Researcher: The target is TsaE, the tRNA threonylcarbamoyladenosine biosynthesis protein, from Chlamydiota; the chain may be only one domain of it. The starting binder is a nanobody, and both chains are numbered straight through from their first residue.

Target sequence: MNFDFENDASPLRFLTFSDEETREIGRNLGKNLKKNTIICFFGDLGAGKTTFIKGLVFGVNGFQEEEVNSPTYTYLNIYPGTIPVYHFDLYRLEHVEDFLHMGFEDYLHADGICCIEWSERISEIIPQEAMRAVLKCLDRDKREIELFLGEVK

Starting nanobody: QVQLVESGGGLVQTGDSLRLSCAASGRTYILATMGWFRQAPGKERELVAAISLYIDKTYYADFAKGRFTISRDNAKNMLYLRMSSLKPEDTAVYYCAADRSEPMSPRAEDINYWGQGTQVTVSS

What does the site look like?

Modeller: It has a greasy centre with charge around it. Target residues L12, F14, L15, I25, L29 and L147 supply the nonpolar surface, while D8, E21 and E24 add negative charge and R13 a positive one. In the starting model, binder CDR2 covers the centre with Y54 and I55, and K57 pairs with target E21. CDR3 runs beside target residues 13 to 15, joined to them backbone to backbone. Every structure and every binding effect here is computed, read from a structure prediction model's scoring of the interface; none is measured.

Researcher: The first step makes two CDR2 mutations together, Y54L and I55L. Would you expect them to loosen this binder's hold on the target?

Modeller: Yes, it is predicted to loosen greatly, so the baseline stays. Y54 packs on target L12, F14, I25 and N28, and its backbone hydrogen-bonds to N28; I55 packs on E21, E24 and I25. With both leucines, the model no longer settles on a reliable placement. Losing the aromatic ring at 54 may matter, but the pair can't be separated.

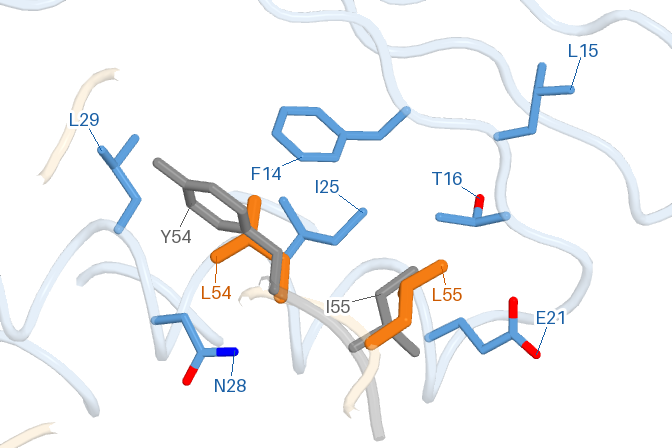
Y54L and I55L near target residues F14, E21, I25 and N28, with the old side chains gray, the new ones orange and the target's residues blue. Here and below, any dashes link polar atoms that lie close in one sampled model; the text counts only contacts that most of the models share.

Researcher: Next is R100L, in CDR3. Does it leave binding unchanged?

Modeller: No, predicted binding goes down a long way, and the baseline is kept. R100 packs on target S10 and shares a backbone-to-backbone hydrogen bond with R13. The leucine variant gets no dependable pose. This mutation stands alone, so the fall belongs to it; probably an uncharged, nonpolar side chain suits this polar edge of the site poorly.

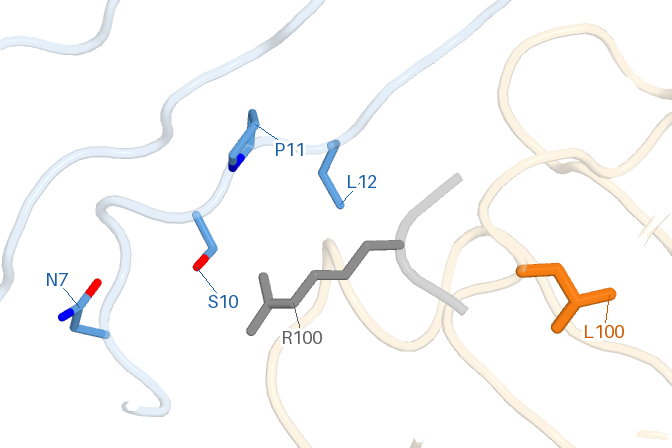
R100L, laid onto the earlier design's pose, near target residues S10, P11 and L12.

Researcher: Now Y54W in CDR2 is paired with S101D in CDR3. Is the interaction with the target likely to be reinforced?

Modeller: Yes, likely reinforced, by the model's estimate, and both mutations enter the baseline. W54 keeps Y54's contacts, including the backbone hydrogen bond to N28, and adds target L29 and L147. Position 101 goes from a glancing contact with R13 to packing on it and forming a salt bridge. A larger aromatic surface and a new pair of opposite charges both plausibly help, in shares the step can't reveal.

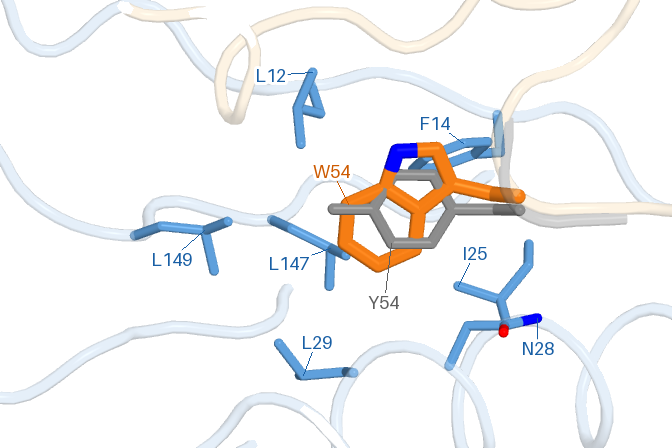
Y54W near target residues L12, F14, I25, L29 and L147.

Researcher: The following step puts I55D and D101Y on that baseline. Would you expect them to loosen the hold?

Modeller: Yes, the predicted loosening is large, and the baseline stands. I55 sits against target E21, E24 and I25, and D101 is paired with R13. No trustworthy pose comes back for the double variant. An aspartate beside two glutamates likely meets repulsion, and tyrosine can't replace D101's charge, though either change could be the main cause.

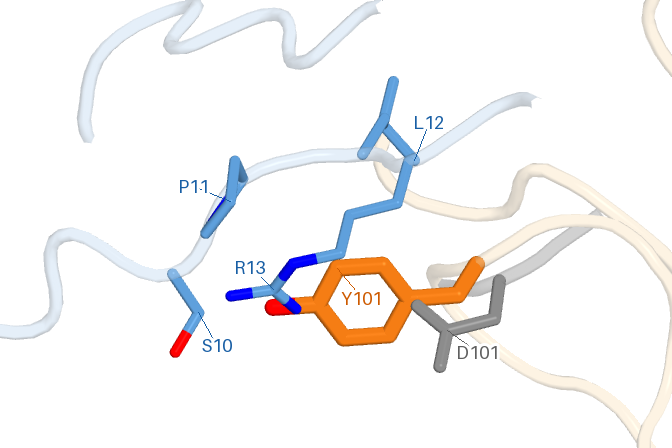
D101Y, laid onto the earlier design's pose, near target residues S10, L12 and R13.

Researcher: Y29W in CDR1 and P103R in CDR3 come together. Do they leave binding unchanged?

Modeller: No, binding is predicted to go down sharply; neither is carried forward. Y29 only grazes target L12, L149 and V152, whereas P103 packs on L15. The model can't place the variant with confidence. Putting a charged arginine against nonpolar L15 is a likely problem, but Y29W may contribute too.

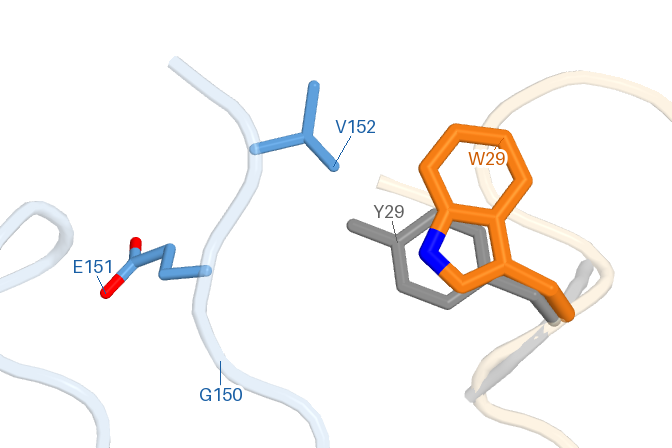
Y29W, laid onto the earlier design's pose, near target residues G150, E151 and V152.

Researcher: Then E102M alone, in CDR3. Is the interaction likely to be reinforced?

Modeller: No, it is likely undermined, and badly, according to the prediction. The baseline keeps E102, which shares backbone-to-backbone hydrogen bonds with target R13 and L15 and packs on F14. The variant has no pose worth reading. The contacts don't explain this: methionine is nonpolar and might be thought to suit F14.

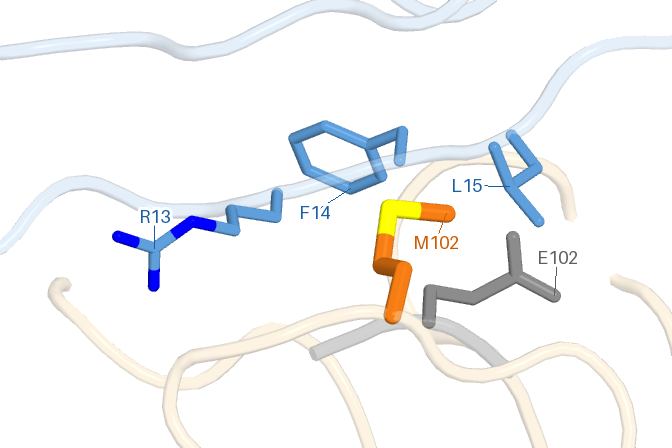
E102M, laid onto the earlier design's pose, near target residues R13, F14 and L15.

Researcher: Still in CDR3, R100K and E102A are made together. Would you expect a looser hold?

Modeller: Yes, much looser in the prediction, so the baseline is unchanged. In it, R100 forms a salt bridge with target D8, and its side chain hydrogen-bonds to the backbone of S10; E102 has its backbone bonds to R13 and L15 and its packing on F14. Neither new residue has contacts that can be trusted. Lysine keeps the positive charge, so charge alone doesn't seem to be enough; alanine's smaller surface at 102 may also cost something.

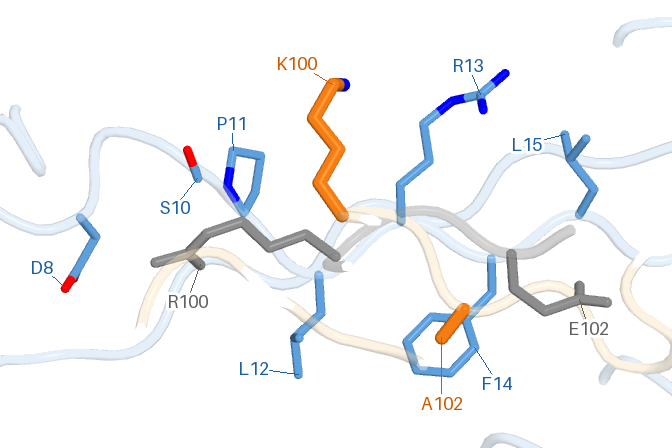
R100K and E102A near target residues D8, S10, R13, F14 and L15.

Researcher: What about D56Y, in CDR2? Does it leave binding unchanged?

Modeller: No, predicted binding goes down, plainly though less drastically than in the failures so far. The baseline retains D56, whose backbone hydrogen-bonds to target E24. Y56 makes no lasting contact, and the whole binder shifts, losing R100's salt bridge with D8 and D101's packing on R13. Perhaps the bulkier tyrosine is hard to accommodate here.

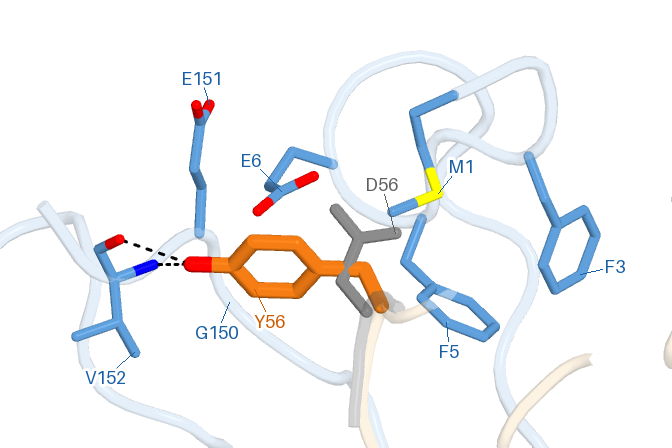
D56Y near target residues M1, F3, F5 and V152, with the old binder laid onto the new pose.

Researcher: The next pair is W54R with D101Y. Is the interaction likely to be reinforced?

Modeller: No, likely undermined, by a wide margin in the model, and the baseline holds. W54 covers target L12, F14, I25, N28, L29 and L147, while D101 pairs with R13. The variant's placement is too uncertain to interpret. A charged arginine probably fits this nonpolar patch badly, but the loss of D101 is mixed into the result.

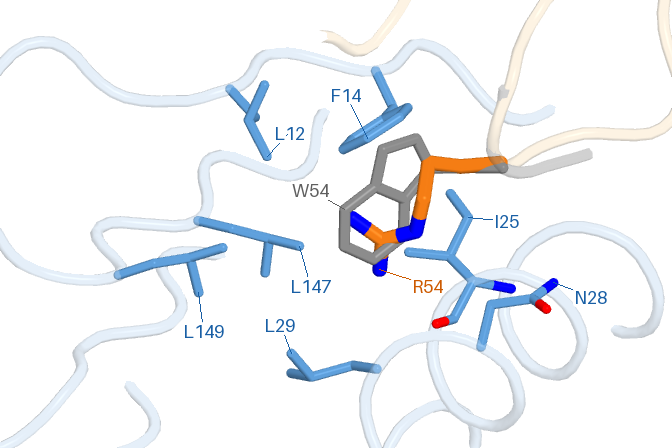
W54R, laid onto the earlier design's pose, near target residues L12, F14, I25, L29 and L147.

Researcher: I55P is tried by itself. Would you expect it to loosen the hold?

Modeller: Yes, the hold is predicted to loosen greatly, and I55 stays in the baseline. It packs on target E21, E24 and I25, and the proline version yields no pose the model trusts. Proline is nonpolar as well, so polarity isn't the issue; its rigid ring may disturb the loop.

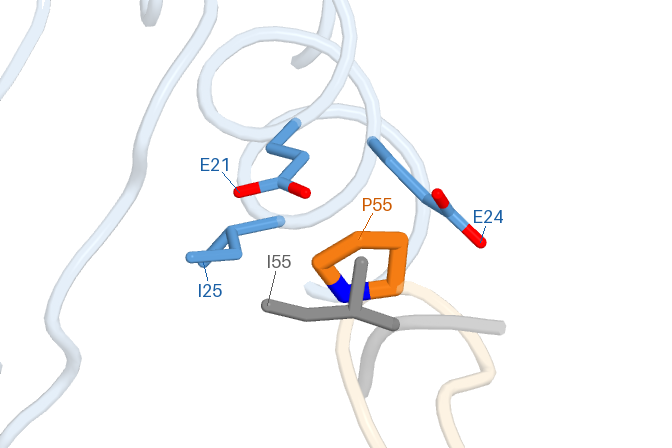
I55P, laid onto the earlier design's pose, near target residues E21, E24 and I25.

Researcher: Now A32W in CDR1 joins W54K in CDR2. Do they leave binding unchanged?

Modeller: No, binding goes down steeply in the prediction, and the baseline remains. A32 is a small residue resting on target F14, next to the surface that W54 covers. With both replaced, the model is unsure where the binder sits. Lysine's charge likely suits the nonpolar patch poorly, and a bulky tryptophan at 32 may crowd it; the step can't tell these apart.

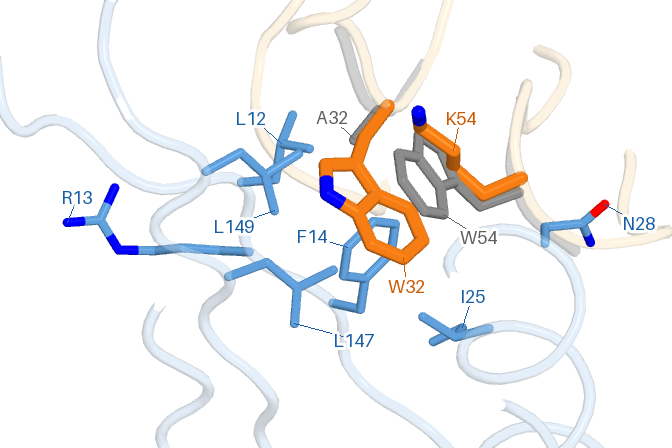
A32W and W54K, laid onto the earlier design's pose, near target residues L12, F14, I25 and L147.

Researcher: P106S is in CDR3, away from the target. Is the interaction likely to be reinforced?

Modeller: Yes, the model rates it likely reinforced, and S106 joins the baseline. Neither proline nor serine has a steady contact with the target, so the contacts don't explain the gain. An indirect effect on the loop is possible, but nothing here shows it.

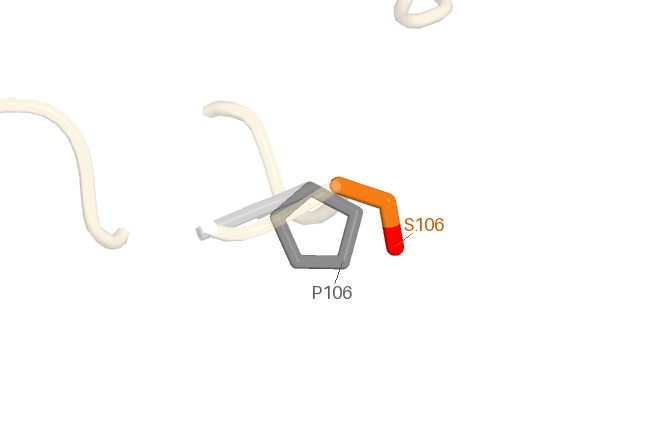
P106S in CDR3, with no target residue close enough to be drawn.

Researcher: Y29V in CDR1 is combined with E102M, seen earlier on its own. Would you expect them to loosen the hold?

Modeller: No, the predicted hold tightens, and both enter the baseline. V29 still only brushes target L12 and L149. M102 keeps the backbone bonds to R13 and L15 and the packing on F14. Elsewhere, R27 stops packing on E6 and W54 loses its backbone bond to N28, so the contact list doesn't account for the gain. Since E102M fared badly alone, before P106S, its effect seems to depend on what accompanies it.

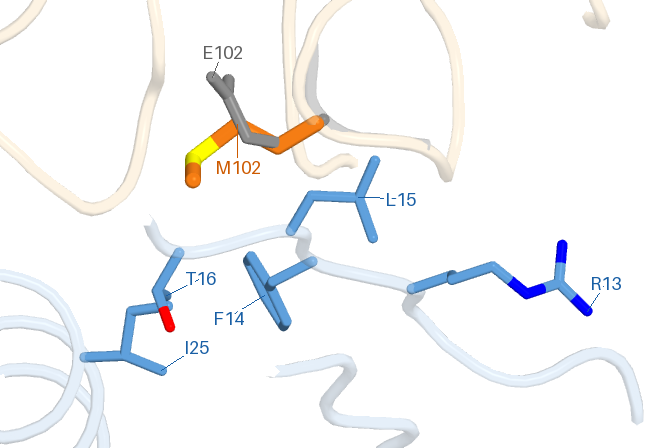
E102M near target residues R13, F14, L15 and I25.

Researcher: Back in CDR2, W54F and I55R are made together. Do they leave binding unchanged?

Modeller: No, binding is predicted to go down severely, and the baseline stays put. W54 covers the nonpolar patch from target L12 to L147, and I55 packs on E21, E24 and I25. The double variant can't be placed reliably. Phenylalanine is aromatic but smaller than tryptophan, and arginine gives up isoleucine's nonpolar surface beside I25; either could be responsible.

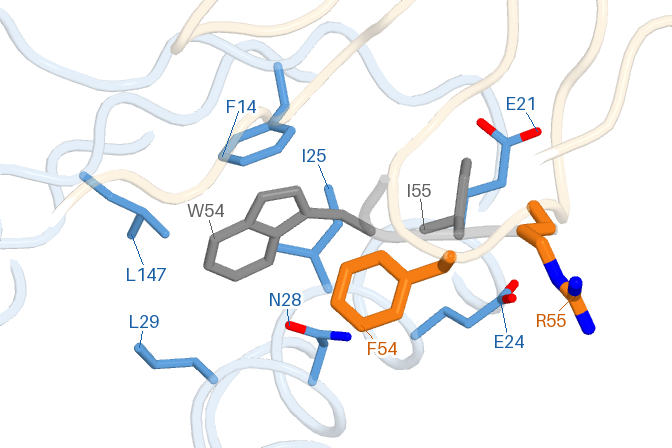
W54F and I55R, laid onto the earlier design's pose, near target residues F14, E21, E24, I25 and L147.

Researcher: I55L now comes with R100H. Is the interaction likely to be reinforced?

Modeller: No, likely undermined, a plain predicted loss, so the baseline is kept. L55 holds the same contacts as I55. H100 still packs on target S10 and keeps the backbone bond with R13, but loses the side-chain bond to S10's backbone. D56's backbone bond to E24 goes too, while W54 regains its bond to N28 and D101 packs on R13. The lost polar contact at 100 may weigh most, though I55L isn't cleared.

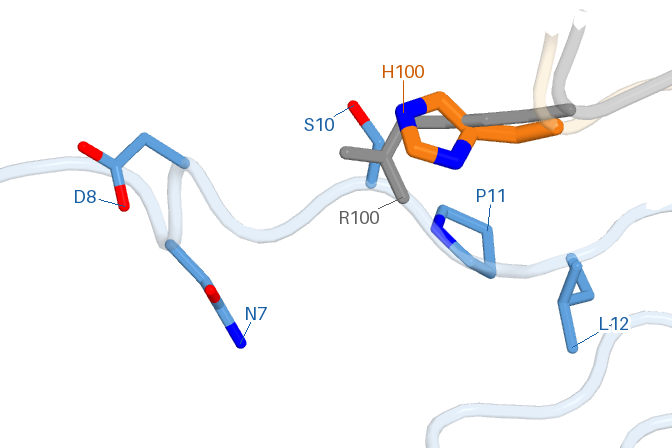
R100H near target residues D8, S10, P11 and L12.

Researcher: So which design is the overall best?

Modeller: The baseline carrying Y29V, Y54W, S101D, E102M and P106S, which is predicted to be far better than the start.

Final nanobody: QVQLVESGGGLVQTGDSLRLSCAASGRTVILATMGWFRQAPGKERELVAAISLWIDKTYYADFAKGRFTISRDNAKNMLYLRMSSLKPEDTAVYYCAADRDMPMSSRAEDINYWGQGTQVTVSS

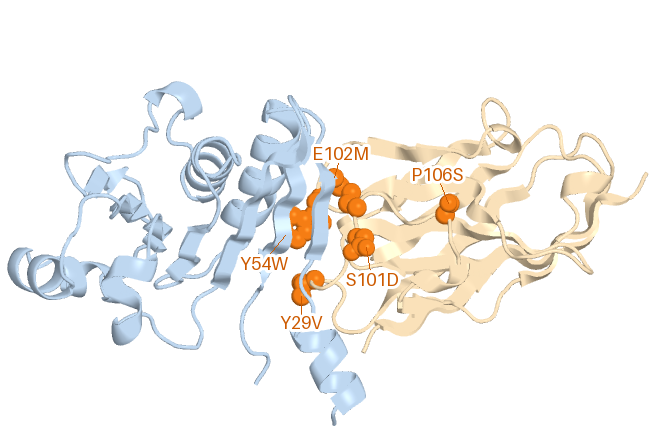
The whole final complex, with the target pale blue, the binder pale orange and the side chains that differ from the start as orange spheres.

Researcher: What does this target want from a binder?

Modeller: The predictions favor a broad aromatic at 54, best as tryptophan, over target L12, F14, I25, L29 and L147; leucine, arginine, lysine and phenylalanine all fare badly there, though always alongside a second mutation. At 55 they favor isoleucine against I25 and the nearby glutamates. Proline fails there on its own, aspartate and arginine fail in pairs, and leucine remains unsettled.

Arginine is the safest choice at 100, by S10 and D8: leucine clearly fails, while lysine and histidine lose only in pairs. An acid at 101 suits R13, and K57 pairs with E21 throughout the baseline designs. Keep D56, whose replacement by tyrosine shifts the pose. Small A32 and nonpolar P103 look worth keeping, on weaker, paired evidence. Position 102 depends on context, so retest methionine whenever its surroundings change. P106S is a reminder that a predicted gain can come without any visible contact.